Shaping a nanobody to a DUF3244 domain-containing protein

This site asks a binder to cover aromatic and aliphatic side chains while accommodating the charged and polar groups scattered among them, across both strands and loops. The target is a DUF3244 domain-containing protein from Prevotella sp. P3-122, and the binder is a nanobody.

Target sequence: MDIYLHFDRTFTELGGVVRTPPAPISVTQSDHVFTFAEYLAGETIEVVSDDTIVYTSIIGEDGTVVVPDDLTGDFTLVLYVGDKMYSAEVEL

Starting nanobody: QVQLQESGGGLVQAGGSLRLSCAASGSISSHYIMTWYRQAPGKQREWVATMFANGGPNYASSVEGRFTLSRDNAKNTVYLQMNSLKPEDTAVYYCNLFVAAREYWGQGTQVTVSS

Predicted starting complex, target first:
């Protein structure tokens, strides 16, 4: 299933005045496995429930992140790329 | 709830130094992003420096080489060491914390650099 992480903010700018926001990042989800484009290897993801980071990992060299099987329900998937943050709601 | 407490502002002569602190209260993840902004009278608030969770600090070109970020995760505190201060650095400095998809702001601390 294709998921689109939408641009949320840039940390090196005040306020999110975005005339042309960066394009969403496409991610493939299969169960608890998320597959990113390989150029994103080494970037950080977070899985957030309410105000709590419940899982964090680095994207593998093959573009994959495997989220623990015991995390079930609705979460926010967060991706940090350079000075930017992207997010989407996901179901695990 | 997370609260931020800024300290270290004050009056200093040009060429001097100050060290700002931003301390986060409560239990937070060590995976946070901390940003300093500043606002001079009559000017728009501007970005100064960011300490990223997964990388080194980034600085605005106007402060690079003079300002240094550092972090003490045991105290949930980020420091901004400001050296070679200029009158143009006079502003209210604001701390911003981003953690677990939420943003927190400090109250601001005044820095005044006299010529």
């Amino acid at each position: 299933m294709d998921i689109y992480l939408h641009f949320d903010r840039t940390f090196t700018e005040l306020g999110g005045v975005v005339r042309t926001p960066p394009a969403p990042i496409s991610v493939t989800q299969s169960d608890h496995v998320f597959t990113f484009a390989e150029y994103l290897a080494g970037e950080t993801i977070e899985v957030v429930s309410d105000d709590t980071i419940v899982y964090t990992s680095i994207i593998g060299e093959d573009g994959t992140v495997v989220v623990p099987d015991d995390l079930t329900g609705d979460f926010t998937l967060v991706l940090y790329v350079g000075d930017k943050m992207y997010s989407a709601e996901v179901e695990l | 709830q997370v609260q931020l407490q800024e300290s270290g502002g004050g009056l200093v002569q040009a060429g001097g130094s100050l060290r700002l602190s931003c301390a986060a209260s409560g239990s937070i993840s060590s995976h946070y992003i901390m940003t300093w902004y500043r606002q001079a009278p009559g000017k728009q608030r501007e970005w100064v420096a960011t300490m990223f969770a997964n990388g080194g600090p980034n600085y605005a070109s106007s402060v690079e080489g003079r300002f240094t970020l550092s972090r003490d995760n045991a105290k949930n505190t980020v420091y901004l060491q400001m050296n070679s201060l200029k009158p143009e650095d006079t502003a209210v400095y604001y701390c911003n914390l981003f953690v677990a998809a939420r943003e927190y702001w400090g109250q601001g601390t005044q820095v005044t650099v006299s010529s």

All structures and effects on binding described here come from computation, not laboratory measurement. Residues are numbered sequentially along each chain, not by an antibody scheme. Every substitution is in the binder, and each mutant is built on and compared with the baseline, the best design so far.

1. The predicted effect of H31Q/E103D on binding is favorable. In CDR1, H31 grazes target T44, E46, I53 and T56, whereas Q31 brushes only I53. In CDR3, the shorter D103 keeps the salt bridge that E103 makes with target R9. These contacts do not explain the gain or show which substitution supplies it. Both enter the baseline.

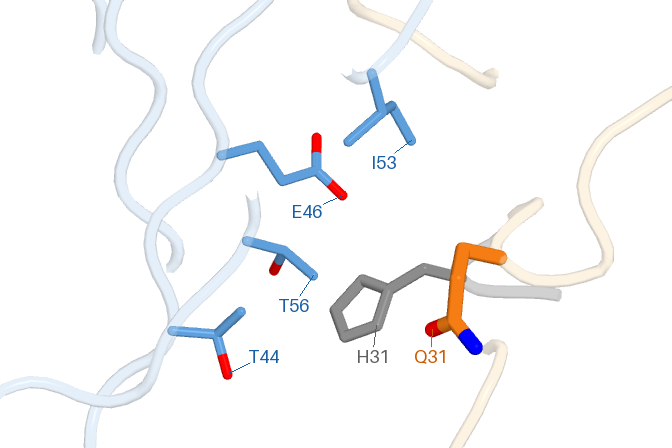
H31Q beside target T44, E46, I53 and T56, with the old side chain gray, the new one orange and target residues blue. Each close-up shows one of several predicted models, with close polar atoms joined by dashes; some don't hold up in repeat predictions, and the text doesn't count them.

2. On this prediction, I33H/R102V would make binding much weaker. In the baseline, I33 rests against target F11, and R102 forms a salt bridge with target D51. Histidine makes the first position more polar, and valine removes the charge from the second. The mutant cannot be placed reliably on the target, and either change could be responsible.

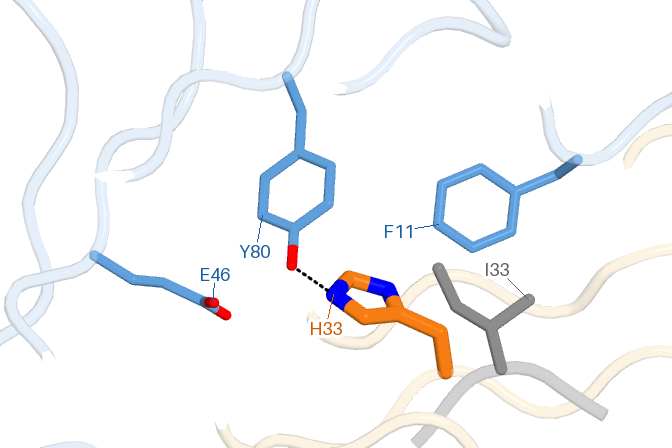
I33H with target F11, E46 and Y80.

3. T50P, in CDR2, greatly weakens modelled binding and leaves no credible complex. T50 hydrogen-bonds to the backbone of target F11. Proline has neither a hydroxyl nor a backbone NH to donate, and it can distort a strand, so the loss may reflect the missing bond, an altered fold or both.

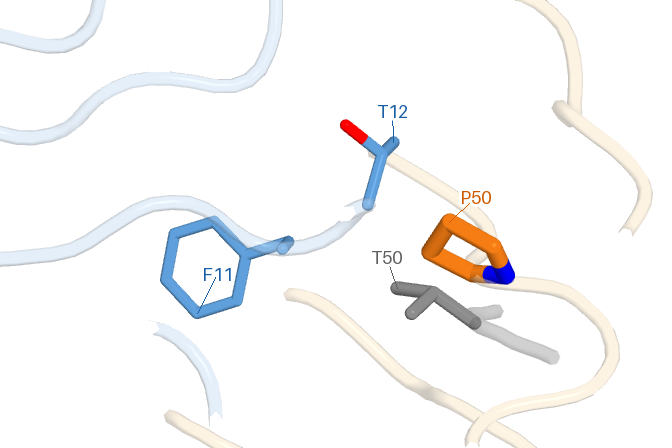
T50P with target F11 and T12.

4. The F98A mutant's affinity is estimated to be far below the baseline's. The ring of F98, in CDR3, nestles among target R9, F11, Y80 and M85. A methyl group cannot fill that space, and the binder's position becomes uncertain. This single substitution suggests that the ring is an anchor.

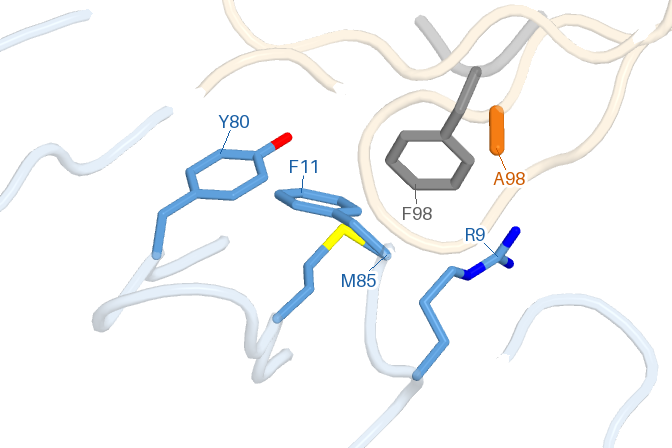
F98A with target R9, F11, Y80 and M85.

5. From what the model says, Q31Y/I33V/A53V likely diminishes binding severely. Beforehand, Q31 skims target I53, I33 meets target F11, and A53 has no consistent partner. The mutant adds bulk at 31 and 53 while shortening the side chain at 33. With no trustworthy arrangement to inspect, the cause remains open.

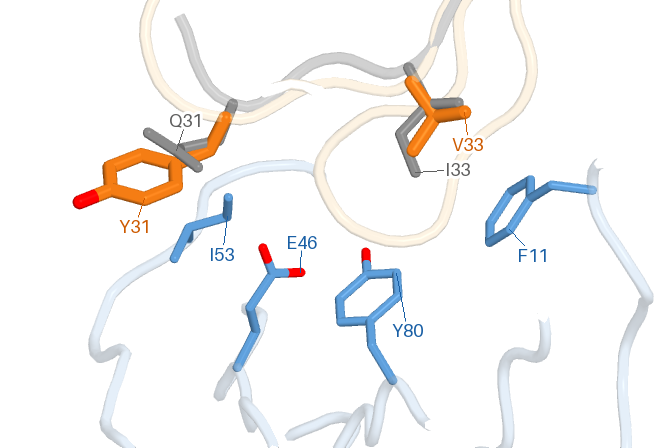
Q31Y and I33V with target F11, E46, I53 and Y80.

6. In the I33N/F98E/A100F mutant, the predicted interaction is greatly weakened, and no dependable binding mode emerges. Polar side chains replace I33 and F98, which both cover target F11. A large ring also replaces A100, which lies against target D51, T52 and I53. Lost hydrophobic contact and crowding are both plausible, but cannot be separated.

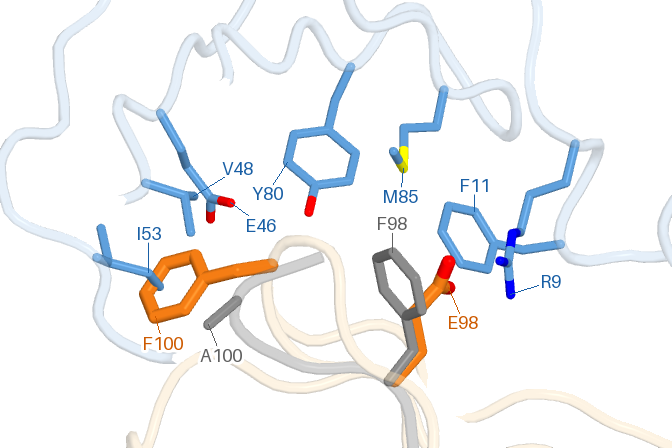
F98E and A100F, laid onto the earlier design's pose, with target R9, F11, E46, V48, I53, Y80 and M85.

7. The computed effect of F98R is strongly detrimental, with no convincing placement on the target. Arginine is large, but it would bring positive charge beside target R9 and replace the ring that contacts F11, Y80 and M85. Taken with F98A, this suggests that the position needs both bulk and nonpolar character.

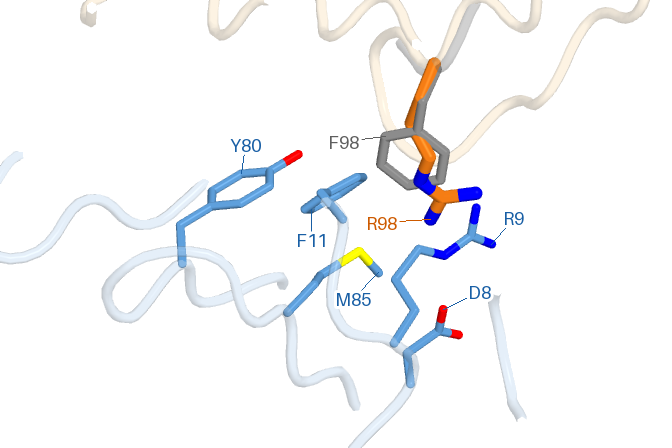
F98R, laid onto the earlier design's pose, with target D8, R9, F11, Y80 and M85.

8. On this prediction, S29G/T35P would make binding much weaker. S29 and T35 make only glancing contact with target I53 and F11, respectively, which hardly explains why the mutant has no well-defined complex. Glycine loosens a backbone and proline constrains it, so the damage may lie in the nanobody's own structure. The baseline remains mutant 1.

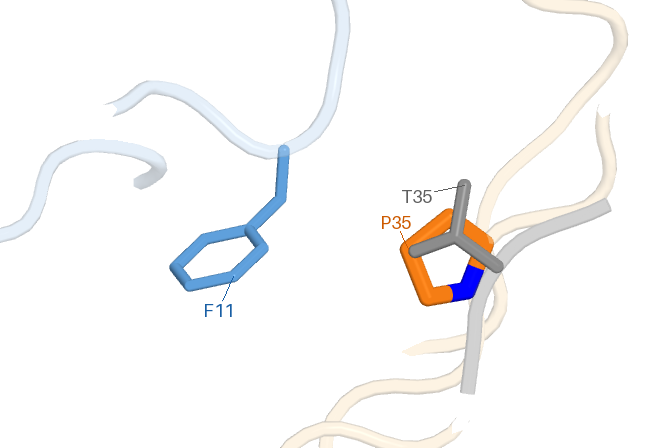
T35P with target F11.

9. A101L, in CDR3, greatly strengthens predicted binding. A101 only just reaches target V78, while L101 settles against V48, T76, V78 and M85. Leucine probably buries a largely hydrophobic patch of strand surface that alanine leaves uncovered. The substitution joins the baseline.

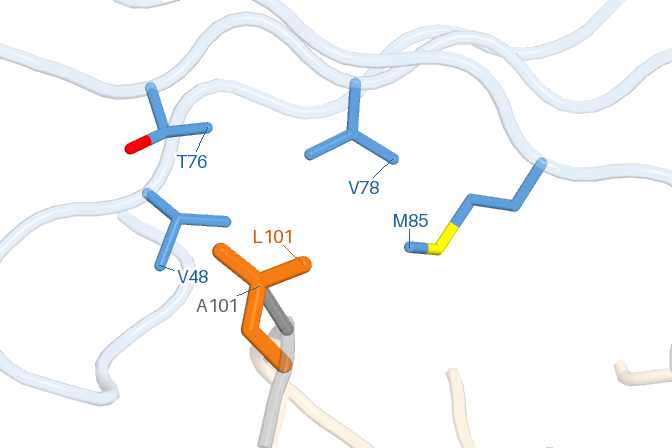
A101L with target V48, T76, V78 and M85.

10. The Q31V/F52L/P57L mutant's affinity is estimated to exceed the baseline's. Q31 grazes target E46 and I53, whereas V31 sits against T44, E46 and T56. L52 keeps contact with target D83 but gives up the contacts F52 makes with F11 and T12. Position 57 has no regular partner either way, and binder A53 now reaches target Y80. The fit may be closer, though no single substitution can be credited. All three are carried forward.

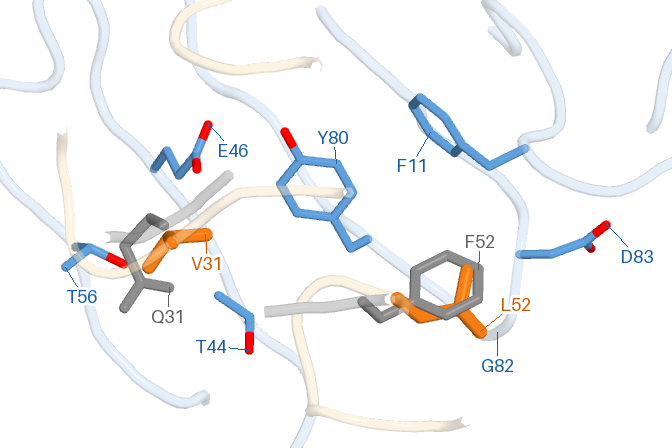
F52L and Q31V with target F11, T44, E46, T56, Y80, G82 and D83.

11. From what the model says, S29D/A53V likely enhances binding. D29 lies against target I53 as serine does, and V53 retains the contact with target Y80, while binder V31 loses target E46. Valine may cover the tyrosine ring more fully, but the contacts do not establish a cause. The pair enters the baseline, and also shows that A53V, part of mutant 5, is tolerated in this setting.

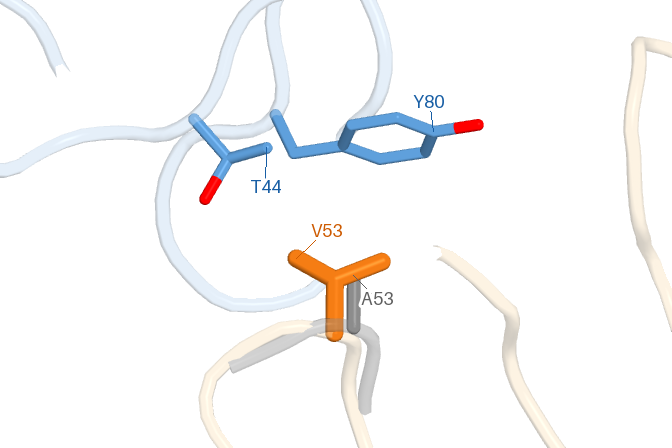
A53V with target T44 and Y80.

12. In the D29F/V31L/L52H mutant, the modelled interaction is weakened. F29 touches target T52 as well as I53, while L31 and H52 keep their predecessors' partners, target T56 and D83. Elsewhere, binder T50 loses contact with target T12. The larger side chains may shift the binder slightly, but the cause is unclear. The baseline stands.

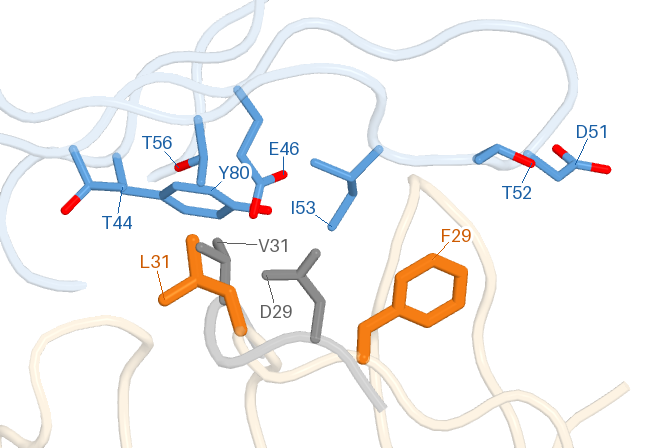
V31L and D29F with target T44, E46, D51, T52, I53, T56 and Y80.

13. The predicted effect of V53F is strongly detrimental. F53 keeps valine's contact with target Y80 and extends to T44, yet binder T50 again parts from target T12. The ring is probably too large here and disturbs the seating of CDR2. Reaching an extra residue does not guarantee a better fit.

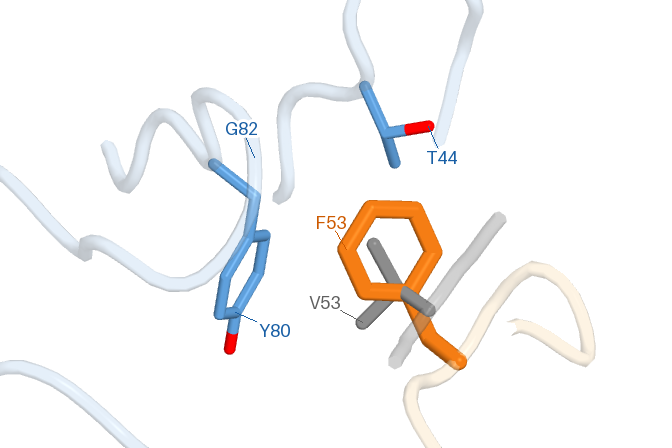
V53F with target T44, Y80 and G82.

14. On this prediction, I33L/L52I would make binding weaker. L33 contacts target F11 and Y80 just as I33 does, and I52 adds target G82 to D83. In the binder's framework, Y37 and R45 take over target L14 from W47, while T50 loses target T12. Both substitutions only move a branch point, so side-chain shape seems to matter at one or both positions.

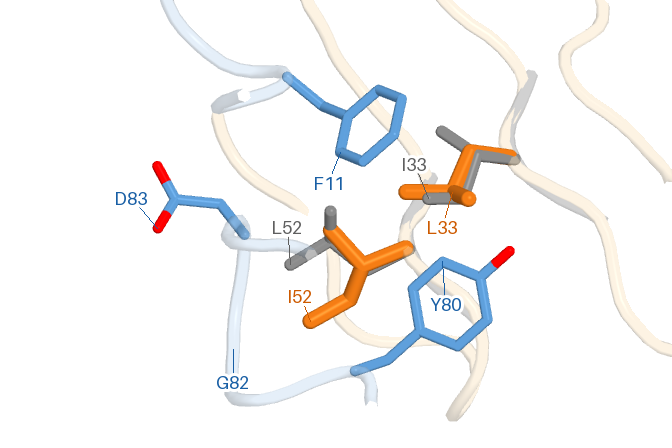
I33L and L52I with target F11, Y80, G82 and D83.

15. L52K/F98Y greatly weakens computed binding. K52 touches target G82 and D83 but forms no salt bridge, and Y98 keeps phenylalanine's partners, target R9, F11 and M85. Binder W47 loses target E13 and L14, while binder V31, Y37 and V53 gain E46, L14 and T44, respectively. Burying the new hydroxyl or charge may be costly, although neither substitution is tested alone.

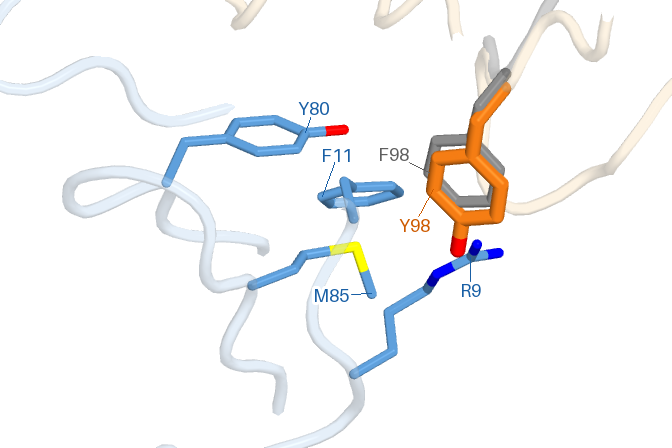
F98Y with target R9, F11, Y80 and M85.

16. The V53I/L101I mutant's affinity is estimated to be below the baseline's. Binder I53 keeps valine's contact with target Y80. I101 still meets target V48, T76 and V78 but no longer reaches M85, and binder V31 loses target T56. Isoleucine branches nearer the backbone than leucine and may cover the patch less well, though extra bulk at 53 could also contribute.

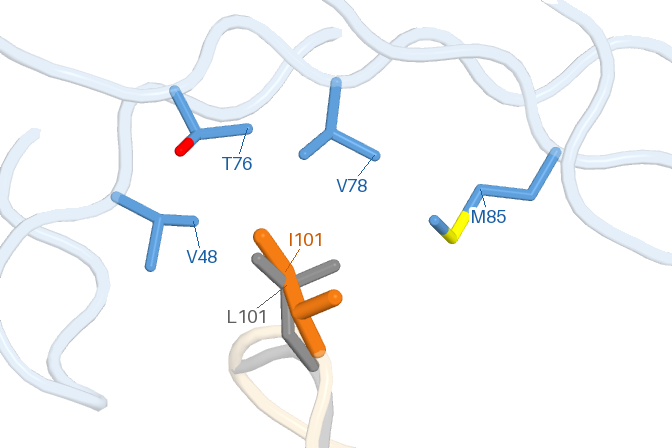
L101I with target V48, T76, V78 and M85.

The best design overall is mutant 11, which carries S29D/H31V/F52L/A53V/P57L/A101L/E103D relative to the start. It is predicted to bind far better than the starting nanobody, with a confidently modelled interface.

Final nanobody: QVQLQESGGGLVQAGGSLRLSCAASGSIDSVYIMTWYRQAPGKQREWVATMLVNGGLNYASSVEGRFTLSRDNAKNTVYLQMNSLKPEDTAVYYCNLFVALRDYWGQGTQVTVSS

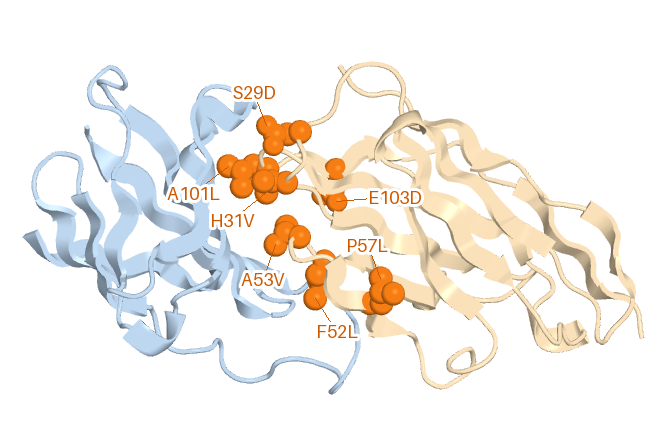
The whole final complex, with the target pale blue, the binder pale orange and side chains that differ from the start as orange spheres.

For this target, the predictions favor a closely fitted hydrophobic center. The clearest preferences are phenylalanine at binder position 98, against target R9, F11 and M85, and leucine at 101, across target V48, T76, V78 and M85. Threonine at 50 supplies a hydrogen bond to the target's F11 backbone, and a compact nonpolar side chain such as valine suits position 53, beside target Y80.

Other preferences are less certain, since they rest on combined substitutions or retained contacts. The favored design has I33 against target F11 and Y80, V31 against T56, L52 against D83, and the small A100 beside D51, T52 and I53. Its W47 and N58 cover the target loop around T12 and L14. Complementary charges complete the interface, with binder R102 paired to target D51 and binder D103 to target R9.

The predictions argue against a tiny or charged side chain at 98, a bulky ring at 53 and proline at 50, and suggest caution with proline at 35. Even swaps between leucine and isoleucine deserve checking, because the modelled fit appears to depend on shape as well as hydrophobicity.